The target was a bacterial bifunctional deaminase-reductase C-terminal domain-containing protein from Candidatus Roizmanbacteria.

Target sequence: MKKILYMAQSANGYIALPDDETPWTDSEWAEYEKKVQEVGNIIIGRRTYDRLTPEGFISIGSPDVVVVTTKDLTPKFPKTHAAHSIEDACAHLSSKGYNECFIGGGSQLNKSALEADLIDEIFLDIEPKIFGKGLPLFAESDINLDLELITIRQTGQNTMQLHWRVLHK

Starting nanobody, numbered sequentially along the chain: EVQLLESGGGLVQPGGSLRLSCAASGRFFGFYPMAWFRQAPGKERELVSEITIDGITNYADSVKGRFTISRDNSKNTLYLQMNSLKPEDTAVYYCNAKRHYGGIAVFYWGQGTLVTVSS

Computed backbone of the complex, before any changes:
């Protein structure tokens, strides 16, 4: 199963404002929703899951949702699964026969995926915004990895997507 | 958090006009997609009009040329100007804001305001 990290960031490297808000362009949301729908699943943290609305769930195609949490979870939507780790989340989706999984962030989940060597490809959307404060793509880690460029694509008038393969070592 | 409070609904005769208002709380008001939805008795909630992050406006075919969506960022308020009202416009009108957290869409709804168009 291919493990995909899909994130947008400000021009200066933040994936969100300090309160997790992601005020991205219309073209970003079109790309994001399309990719979740194509993959059919998403892995997210508890905080993101608690904020997810019925309309938000439908807008991304009512996917299989895996919530990484160490606490008990009462599902709000069909096809919700609680996993205690990113490894368990990937194992669950693999057992359902998925060819790809969507790692939806944020910084701590991305760190866990990086440390577990569970990222095969990265899609990084560069948004035409500068944040004075924000959350990093990865929470701080000792891991350093090389990437190989697959494609660069303009996704909107002022937006672009970088697509990398992770070089495992 | 976003809290939305609609006002301006009421009883109006066919051909009349109403202006709905939606007071929004929260920061970055001008950066949110916002919309008006309506729900007639026994029907599903339907999109009436929206304004995107980039300021593009869209309308349902049934209201084009009669309704105008706008917003005032200085007052954190979304508006719907409804002209040439018809009995079929009778519904509860809901304000909606779409925000994103960690890449996930979060939809906020107001409580609704009733618009009744009858003679």
């Amino acid at each position: 199963m291919k493990k995909i990290l899909y994130m947008a960031q400000s021009a200066n490297g933040y994936i969100a404002l300090p309160d997790d808000e992601t005020p991205w362009t219309d073209s970003e949301w079109a790309e994001y929703e399309k990719k979740v729908q194509e993959v059919g699943n998403i892995i997210i943290g508890r905080r993101t899951y608690d904020r997810l609305t019925p309309e938000g769930f439908i807008s991304i195609g009512s996917p299989d949702v895996v919530v990484v949490t160490t606490k008990d979870l009462t599902p709000k939507f069909p096809k919700t699964h609680a996993a205690h780790s990113i490894e368990d989340a990937c194992a669950h989706l693999s057992s359902k026969g998925y060819n790809e999984c969507f790692i939806g962030g944020g910084s701590q989940l991305n760190k866990s995926a990086l440390e577990a060597d569970l990222i095969d490809e990265i899609f990084l959307d560069i948004e035409p915004k500068i944040f004075g404060k924000g959350l990093p793509l990865f929470a701080e880690s000792d891991i350093n990895l090389d990437l190989e460029l697959i494609t660069i694509r303009q996704t909107g008038q002022n937006t672009m997507q970088l697509h990398w393969r992770v070089l495992h070592k | 958090e976003v809290q939305l409070l609609e006002s301006g609904g009421g009883l109006v005769q066919p051909g009349g006009s109403l202006r709905l208002s939606c007071a929004a709380s929260g920061r970055f008001f001008g950066f949110y997609p916002m919309a008006w939805f309506r729900q007639a008795p026994g029907k599903e909630r339907e999109l009436v009009s929206e304004i995107t992050i980039d300021g593009i406006t869209n309308y349902a075919d049934s209201v084009k040329g009669r309704f105008t969506i706008s917003r005032d960022n200085s007052k954190n308020t979304l508006y719907l100007q409804m002209n040439s009202l018809k009995p079929e416009d009778t519904a509860v009108y809901y304000c909606n804001a779409k925000r994103h957290y960690g890449g996930i869409a979060v939809f906020y709804w107001g409580q609704g305001t009733l618009v009744t168009v009858s003679s």

Every structure and outcome here came from a computed prediction of the interface, and none was confirmed by experiment.

## R27P and Y101F

Against the starting design, our first parent sequence, R27P with Y101F likely tied on binding. In CDR1, proline gave up a salt bridge to target Asp19, while in CDR3, phenylalanine rested on target Asp20, Glu21 and Arg51 just as tyrosine had. Neither the bridge nor the hydroxyl seemed essential, and the parent stayed.

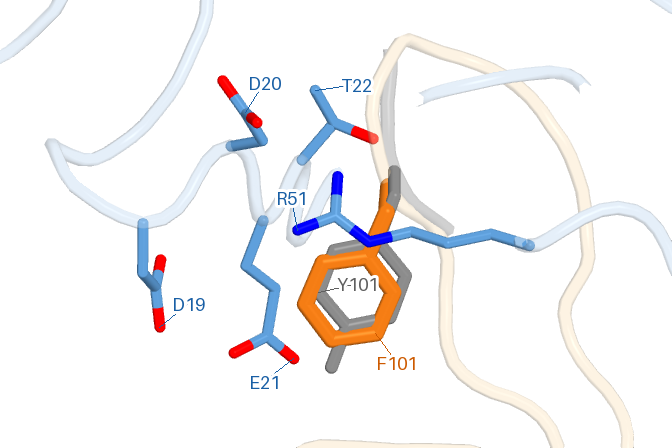
Y101F near target Asp20, Glu21 and Arg51, with the old side chain gray, the new one orange and target residues blue. Throughout, dashed lines are the polar contacts of just the one model drawn; some don't hold up in repeat predictions, and the text doesn't count them.

## H100R and A105S

Versus the parent sequence, the CDR3 variant H100R, A105S was probably an equally good binder. Arginine kept histidine's backbone hydrogen bonds to target Thr22 and traded a hydrogen bond to Trp29 for a salt bridge to Glu28. Serine, unlike alanine, hydrogen-bonded to target Glu33. Binder Gly102 lost its backbone bond to target Asp20, perhaps offsetting these gains, and neither substitution was kept.

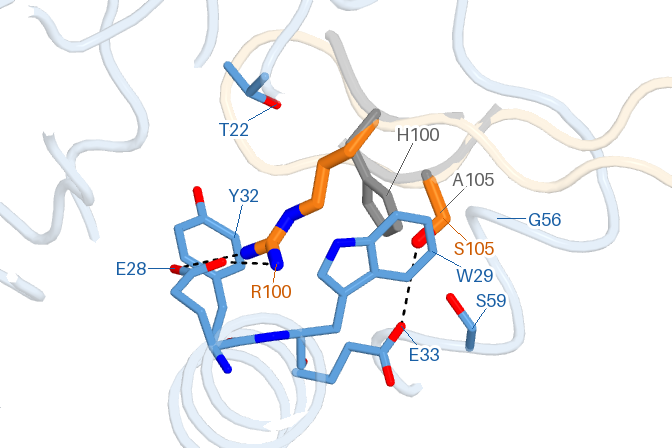
H100R and A105S with target Thr22, Glu28, Trp29 and Glu33.

## T52K and R99S

The predicted affinity of the T52K, R99S variant came out behind the parent's. Thr52 in CDR2 had hydrogen-bonded to target Asp26, and Arg99 in CDR3 had paired with target Glu21. Losing those partners may have hurt, but the variant could not be placed reliably, so its contacts were unknown.

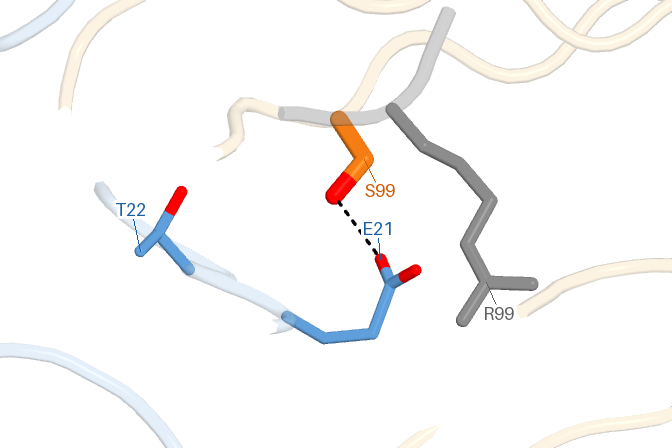
R99S beside target Glu21 and Thr22.

## I53R, D54S and G102V

The binder bearing I53R, D54S and G102V was predicted to stick better than the parent, and replaced it. In CDR2, arginine hydrogen-bonded to the backbone of target Trp24, which isoleucine had only grazed, and serine removed a negative charge near target Asp26. In CDR3, valine kept glycine's backbone bond and added packing against target Met7 and Gly105. Relieving repulsion and filling space could both have helped.

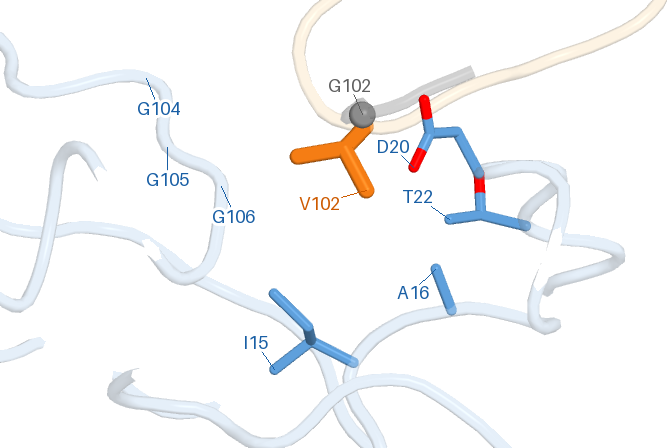
G102V among target Ile15, Ala16, Asp20 and Gly105.

## V102W and F107R

For V102W with F107R, the computed verdict was strongly detrimental. No trustworthy binding arrangement emerged. Tryptophan may have been too large for valine's place by target Met7, and arginine replaced a CDR3 ring that had lain on target Glu55 and Gly56. Either could have been responsible, and both were dropped.

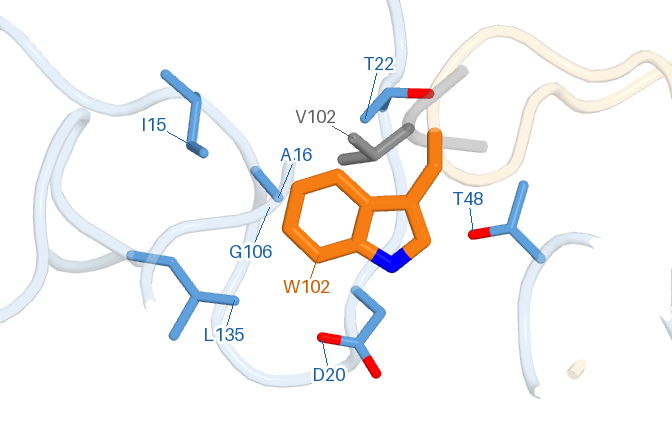
V102W with target Ile15, Ala16, Thr22 and Leu135.

## F28R, F31H, H100Y and A105S

The F28R, F31H, H100Y, A105S variant was expected to bind more strongly than the parent, and all four were carried forward. In CDR1, Arg28 kept phenylalanine's contact with target Leu17 and added salt bridges to Asp19 and Glu21, a plausible match for that acidic loop. His31 still touched target Pro23, but no longer Lys129. Tyr100 preserved the Thr22 backbone bonds and Trp29 packing, and Ser105 now hydrogen-bonded to target Ser59. Their individual shares could not be separated.

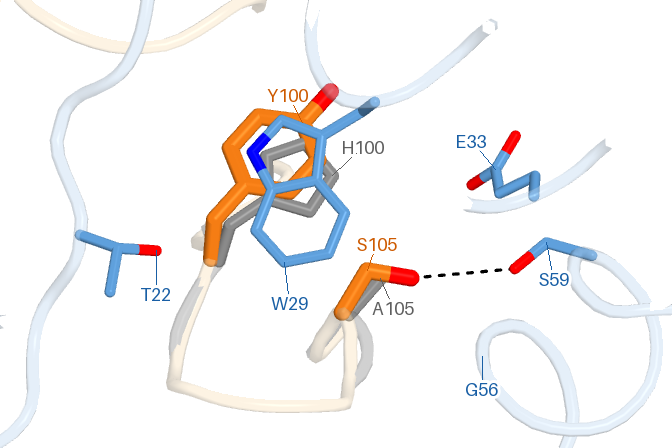
H100Y and A105S with target Thr22, Trp29 and Ser59.

## I104L and S105W

Against the parent sequence, I104L with S105W likely lost on binding, and by a wide margin. Leucine kept isoleucine's contacts with target Thr48 and Leu52 but not Arg51. Tryptophan exchanged serine's Ser59 bond for contacts with target Trp29 and Glu33. Meanwhile, binder Val102 came away from target Met7 and Ile15, suggesting that the added bulk had unseated the loop.

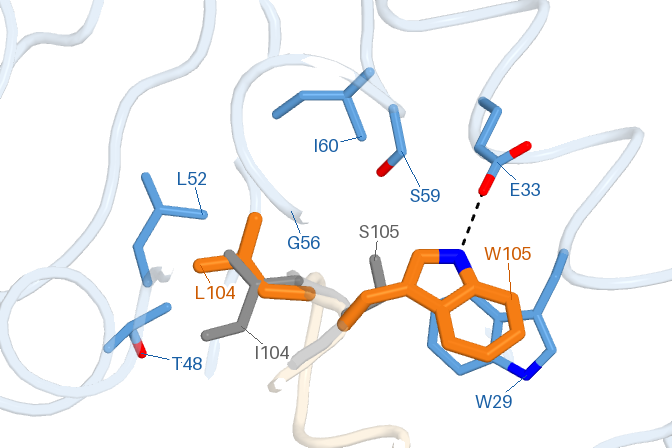
S105W and I104L with target Trp29, Glu33, Thr48 and Leu52.

## R53Y, S105G, V106T and F107L

The R53Y, S105G, V106T, F107L variant was probably a weaker binder than the parent. Tyrosine replaced a like-charge encounter with target Lys129 by a hydrogen bond, and threonine bonded to the backbone of target Arg51, where valine had packed. However, glycine lost the Ser59 bond, leucine lost phenylalanine's contacts with target Thr53 and Gly56, and binder Val102 lost its packing. The new polar contacts apparently could not compensate.

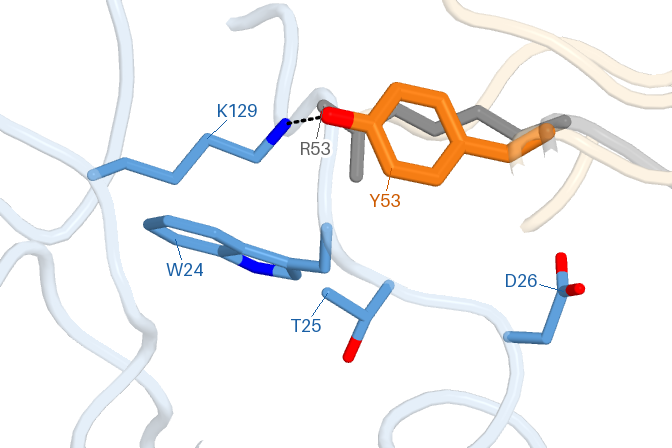
R53Y near target Trp24, Thr25, Asp26 and Lys129.

## Y32L, K98L and S105I

The modelled affinity of the Y32L, K98L, S105I variant came out even with the parent's, so the parent remained. In CDR1, Leu32 lost tyrosine's hydrogen bond to target Glu21, and in CDR3, Leu98 lost lysine's salt bridge to Glu33. Ile105 leaned on target Trp29 instead of bonding to Ser59. Either those polar contacts mattered little, or the new packing made up for them.

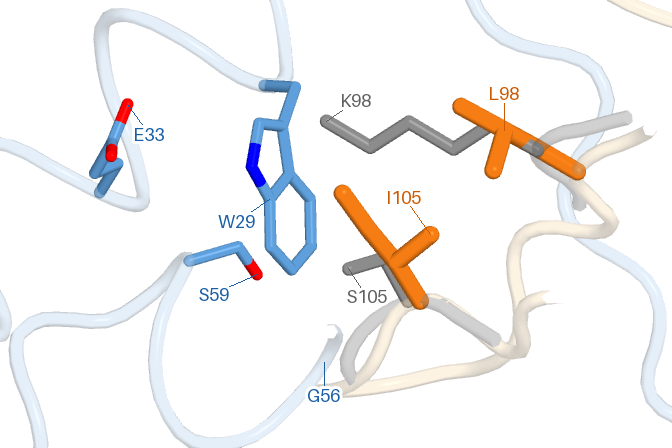
S105I and K98L with target Trp29, Glu33 and Ser59.

## Y32T, T52N and V102R

The binder bearing Y32T, T52N and V102R was predicted to stick worse than the parent. Thr32 lost tyrosine's hold on target Glu21, Thr22 and Pro23, while Asn52 kept the bond to Asp26. Arg102 abandoned target Met7, Ile15 and Gly105 for a salt bridge to Asp20, which brought it near positively charged Arg47. Since losing binder Tyr32 had just been tolerated, position 102 was the likelier cause.

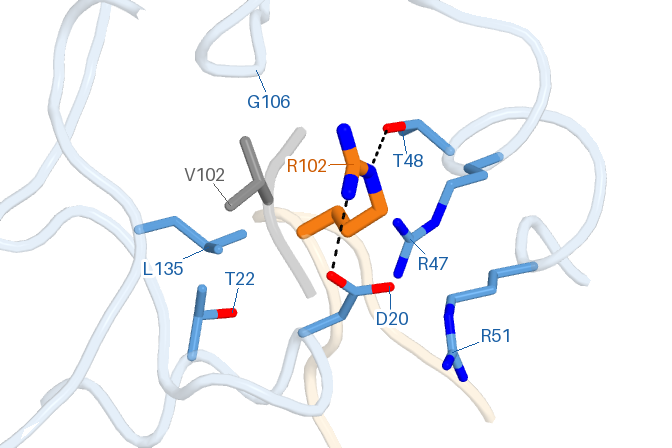
V102R with target Asp20, Arg47 and Thr48.

## F107W

For F107W alone, the computed verdict was beneficial, and this became the parent sequence. Tryptophan kept the backbone bond to target Thr53 and the packing on Glu55, although the Gly56 contact and binder Lys98's salt bridge disappeared. The broader ring may have covered Glu55 better, but the contacts did not explain the gain.

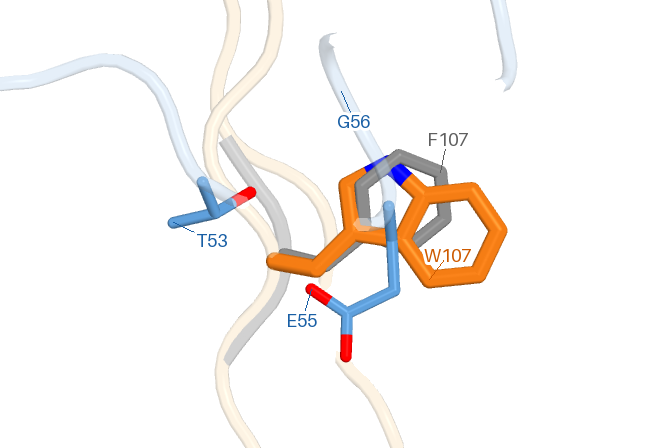
F107W beside target Thr53, Glu55 and Gly56.

## T52K, R99S, Y100R and Y101E

The T52K, R99S, Y100R, Y101E variant was expected to bind far more weakly than the parent. Arg100 and Glu101 formed new salt bridges to target Glu28 and Arg51, respectively. But Lys52 lost threonine's hydrogen bond to target Asp26, and Ser99 lost arginine's bridge to Glu21. That pair had now appeared in two unfavorable variants, casting suspicion on it without separating its members.

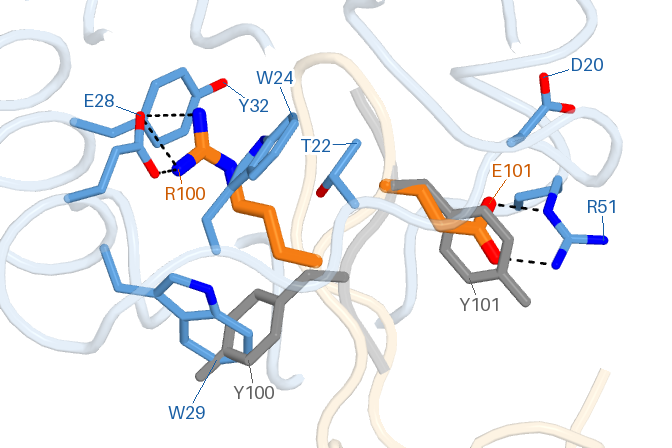
Y100R and Y101E with target Glu28, Trp29 and Arg51.

## G103P

Against the parent sequence, G103P likely lost on binding. Proline packed against target Tyr32, Ile42, Ile44 and Gly104, but glycine's backbone hydrogen bond to that tyrosine vanished. Next door, binder Val102 again left target Met7, Ile15 and Gly105. Proline has a constrained backbone and no amide hydrogen, so it may have forced the loop into a poorer shape.

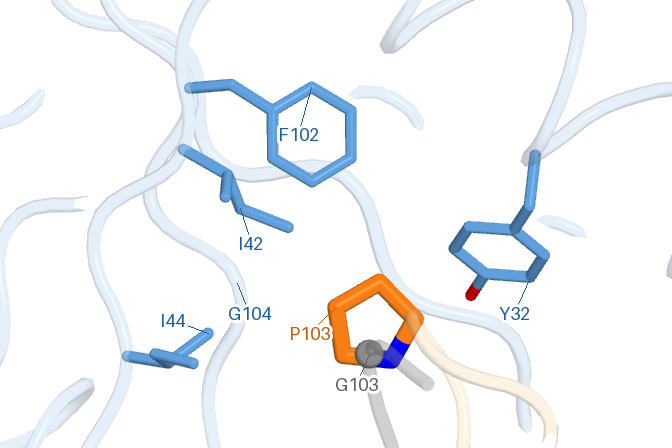
G103P among target Tyr32, Ile42, Ile44 and Gly104.

## Y101E and V102I

Versus the parent sequence, the Y101E, V102I variant was probably the stronger binder, and it took over. Glutamate formed a salt bridge with target Arg51, where tyrosine had only packed. Isoleucine extended valine's contacts to target Ala16 and Gly106 and restored the Asp20 backbone bond, while binder Arg99 gained a bridge to target Asp19. Y101E had also been in a heavily losing variant, which showed how little a combined result says about one substitution.

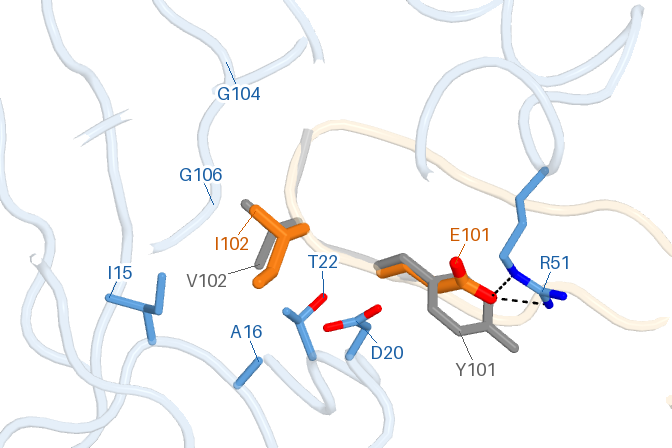
V102I and Y101E with target Ile15, Ala16, Asp20, Arg51 and Gly106.

## R28L, T52S, R53M and W107K

The predicted affinity of the R28L, T52S, R53M, W107K variant came out far behind the parent's. It gave up the arginine that paired with target Asp19 and Glu21 and the ring that lay on Glu55, and altered two CDR2 residues near target Asp26 and Lys129. With no dependable model of this complex, the cause remained uncertain.

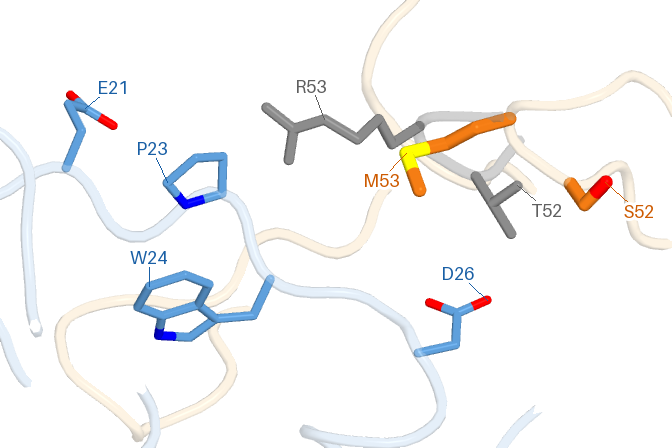
R53M and T52S near target Pro23, Trp24 and Asp26.

## P33D, E101L and W107F

The binder bearing P33D, E101L and W107F was predicted to stick worse than the parent. In CDR1, aspartate put a negative charge near target Asp26, where proline had made no lasting contact. Leucine still touched target Arg51 but could not form a salt bridge, and phenylalanine reversed the earlier favorable substitution at 107. All three plausibly contributed.

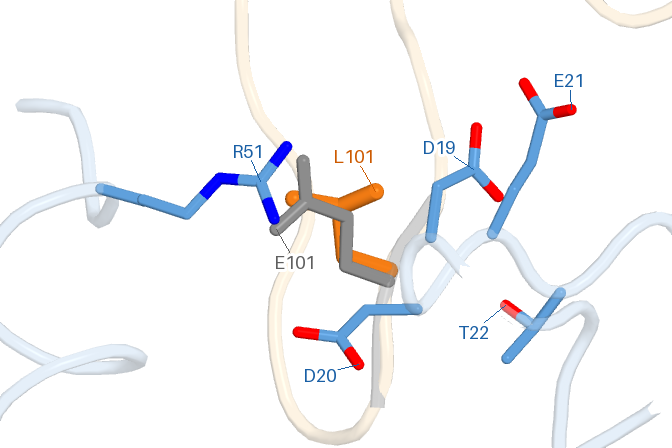
E101L beside target Asp20, Glu21 and Arg51.

## What the predictions favored

The best design was the Y101E, V102I variant, which also carried F28R, F31H, I53R, D54S, H100Y, A105S and F107W. It was predicted to bind far better than the start, with moderate confidence in its interface.

Final sequence: EVQLLESGGGLVQPGGSLRLSCAASGRRFGHYPMAWFRQAPGKERELVSEITRSGITNYADSVKGRFTISRDNSKNTLYLQMNSLKPEDTAVYYCNAKRYEIGISVWYWGQGTLVTVSS

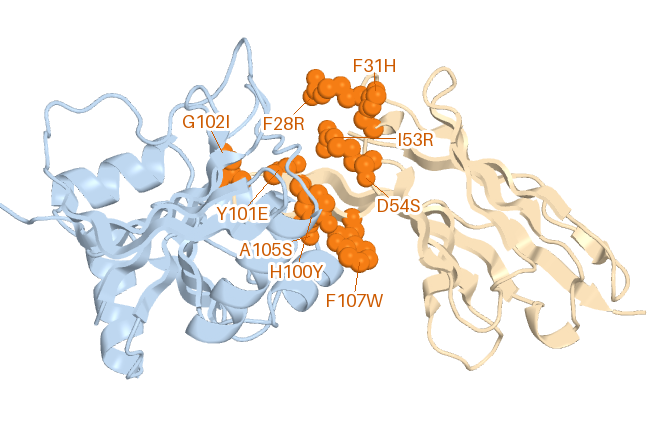
The final complex, with the target pale blue, the binder pale orange and side chains that differ from the start as orange spheres.

CDR3 carried most of the interface. The predictions favored a branched hydrophobic side chain at binder position 102, against target Met7, Ile15 and Ala16, followed by glycine at 103. Binder Ile104 and Val106 packed against the target stretch from Thr48 to Thr53, and tryptophan was preferred at 107, on Glu55. Position 100 held target Thr22 through its backbone and laid a ring on Trp29.

Around this core, the favored designs matched charges: binder Arg28 and Arg99 faced target Asp19 and Glu21, and binder Glu101 faced target Arg51.

The clearest thing to avoid was proline at 103. On less direct evidence from combined substitutions, the predictions also disfavored tryptophan or arginine at 102, tryptophan at 105, nonaromatic residues at 107, T52K together with R99S, and acidic side chains near target Asp26. New contacts did not pay off in variants where residue 102 lost its hydrophobic seat.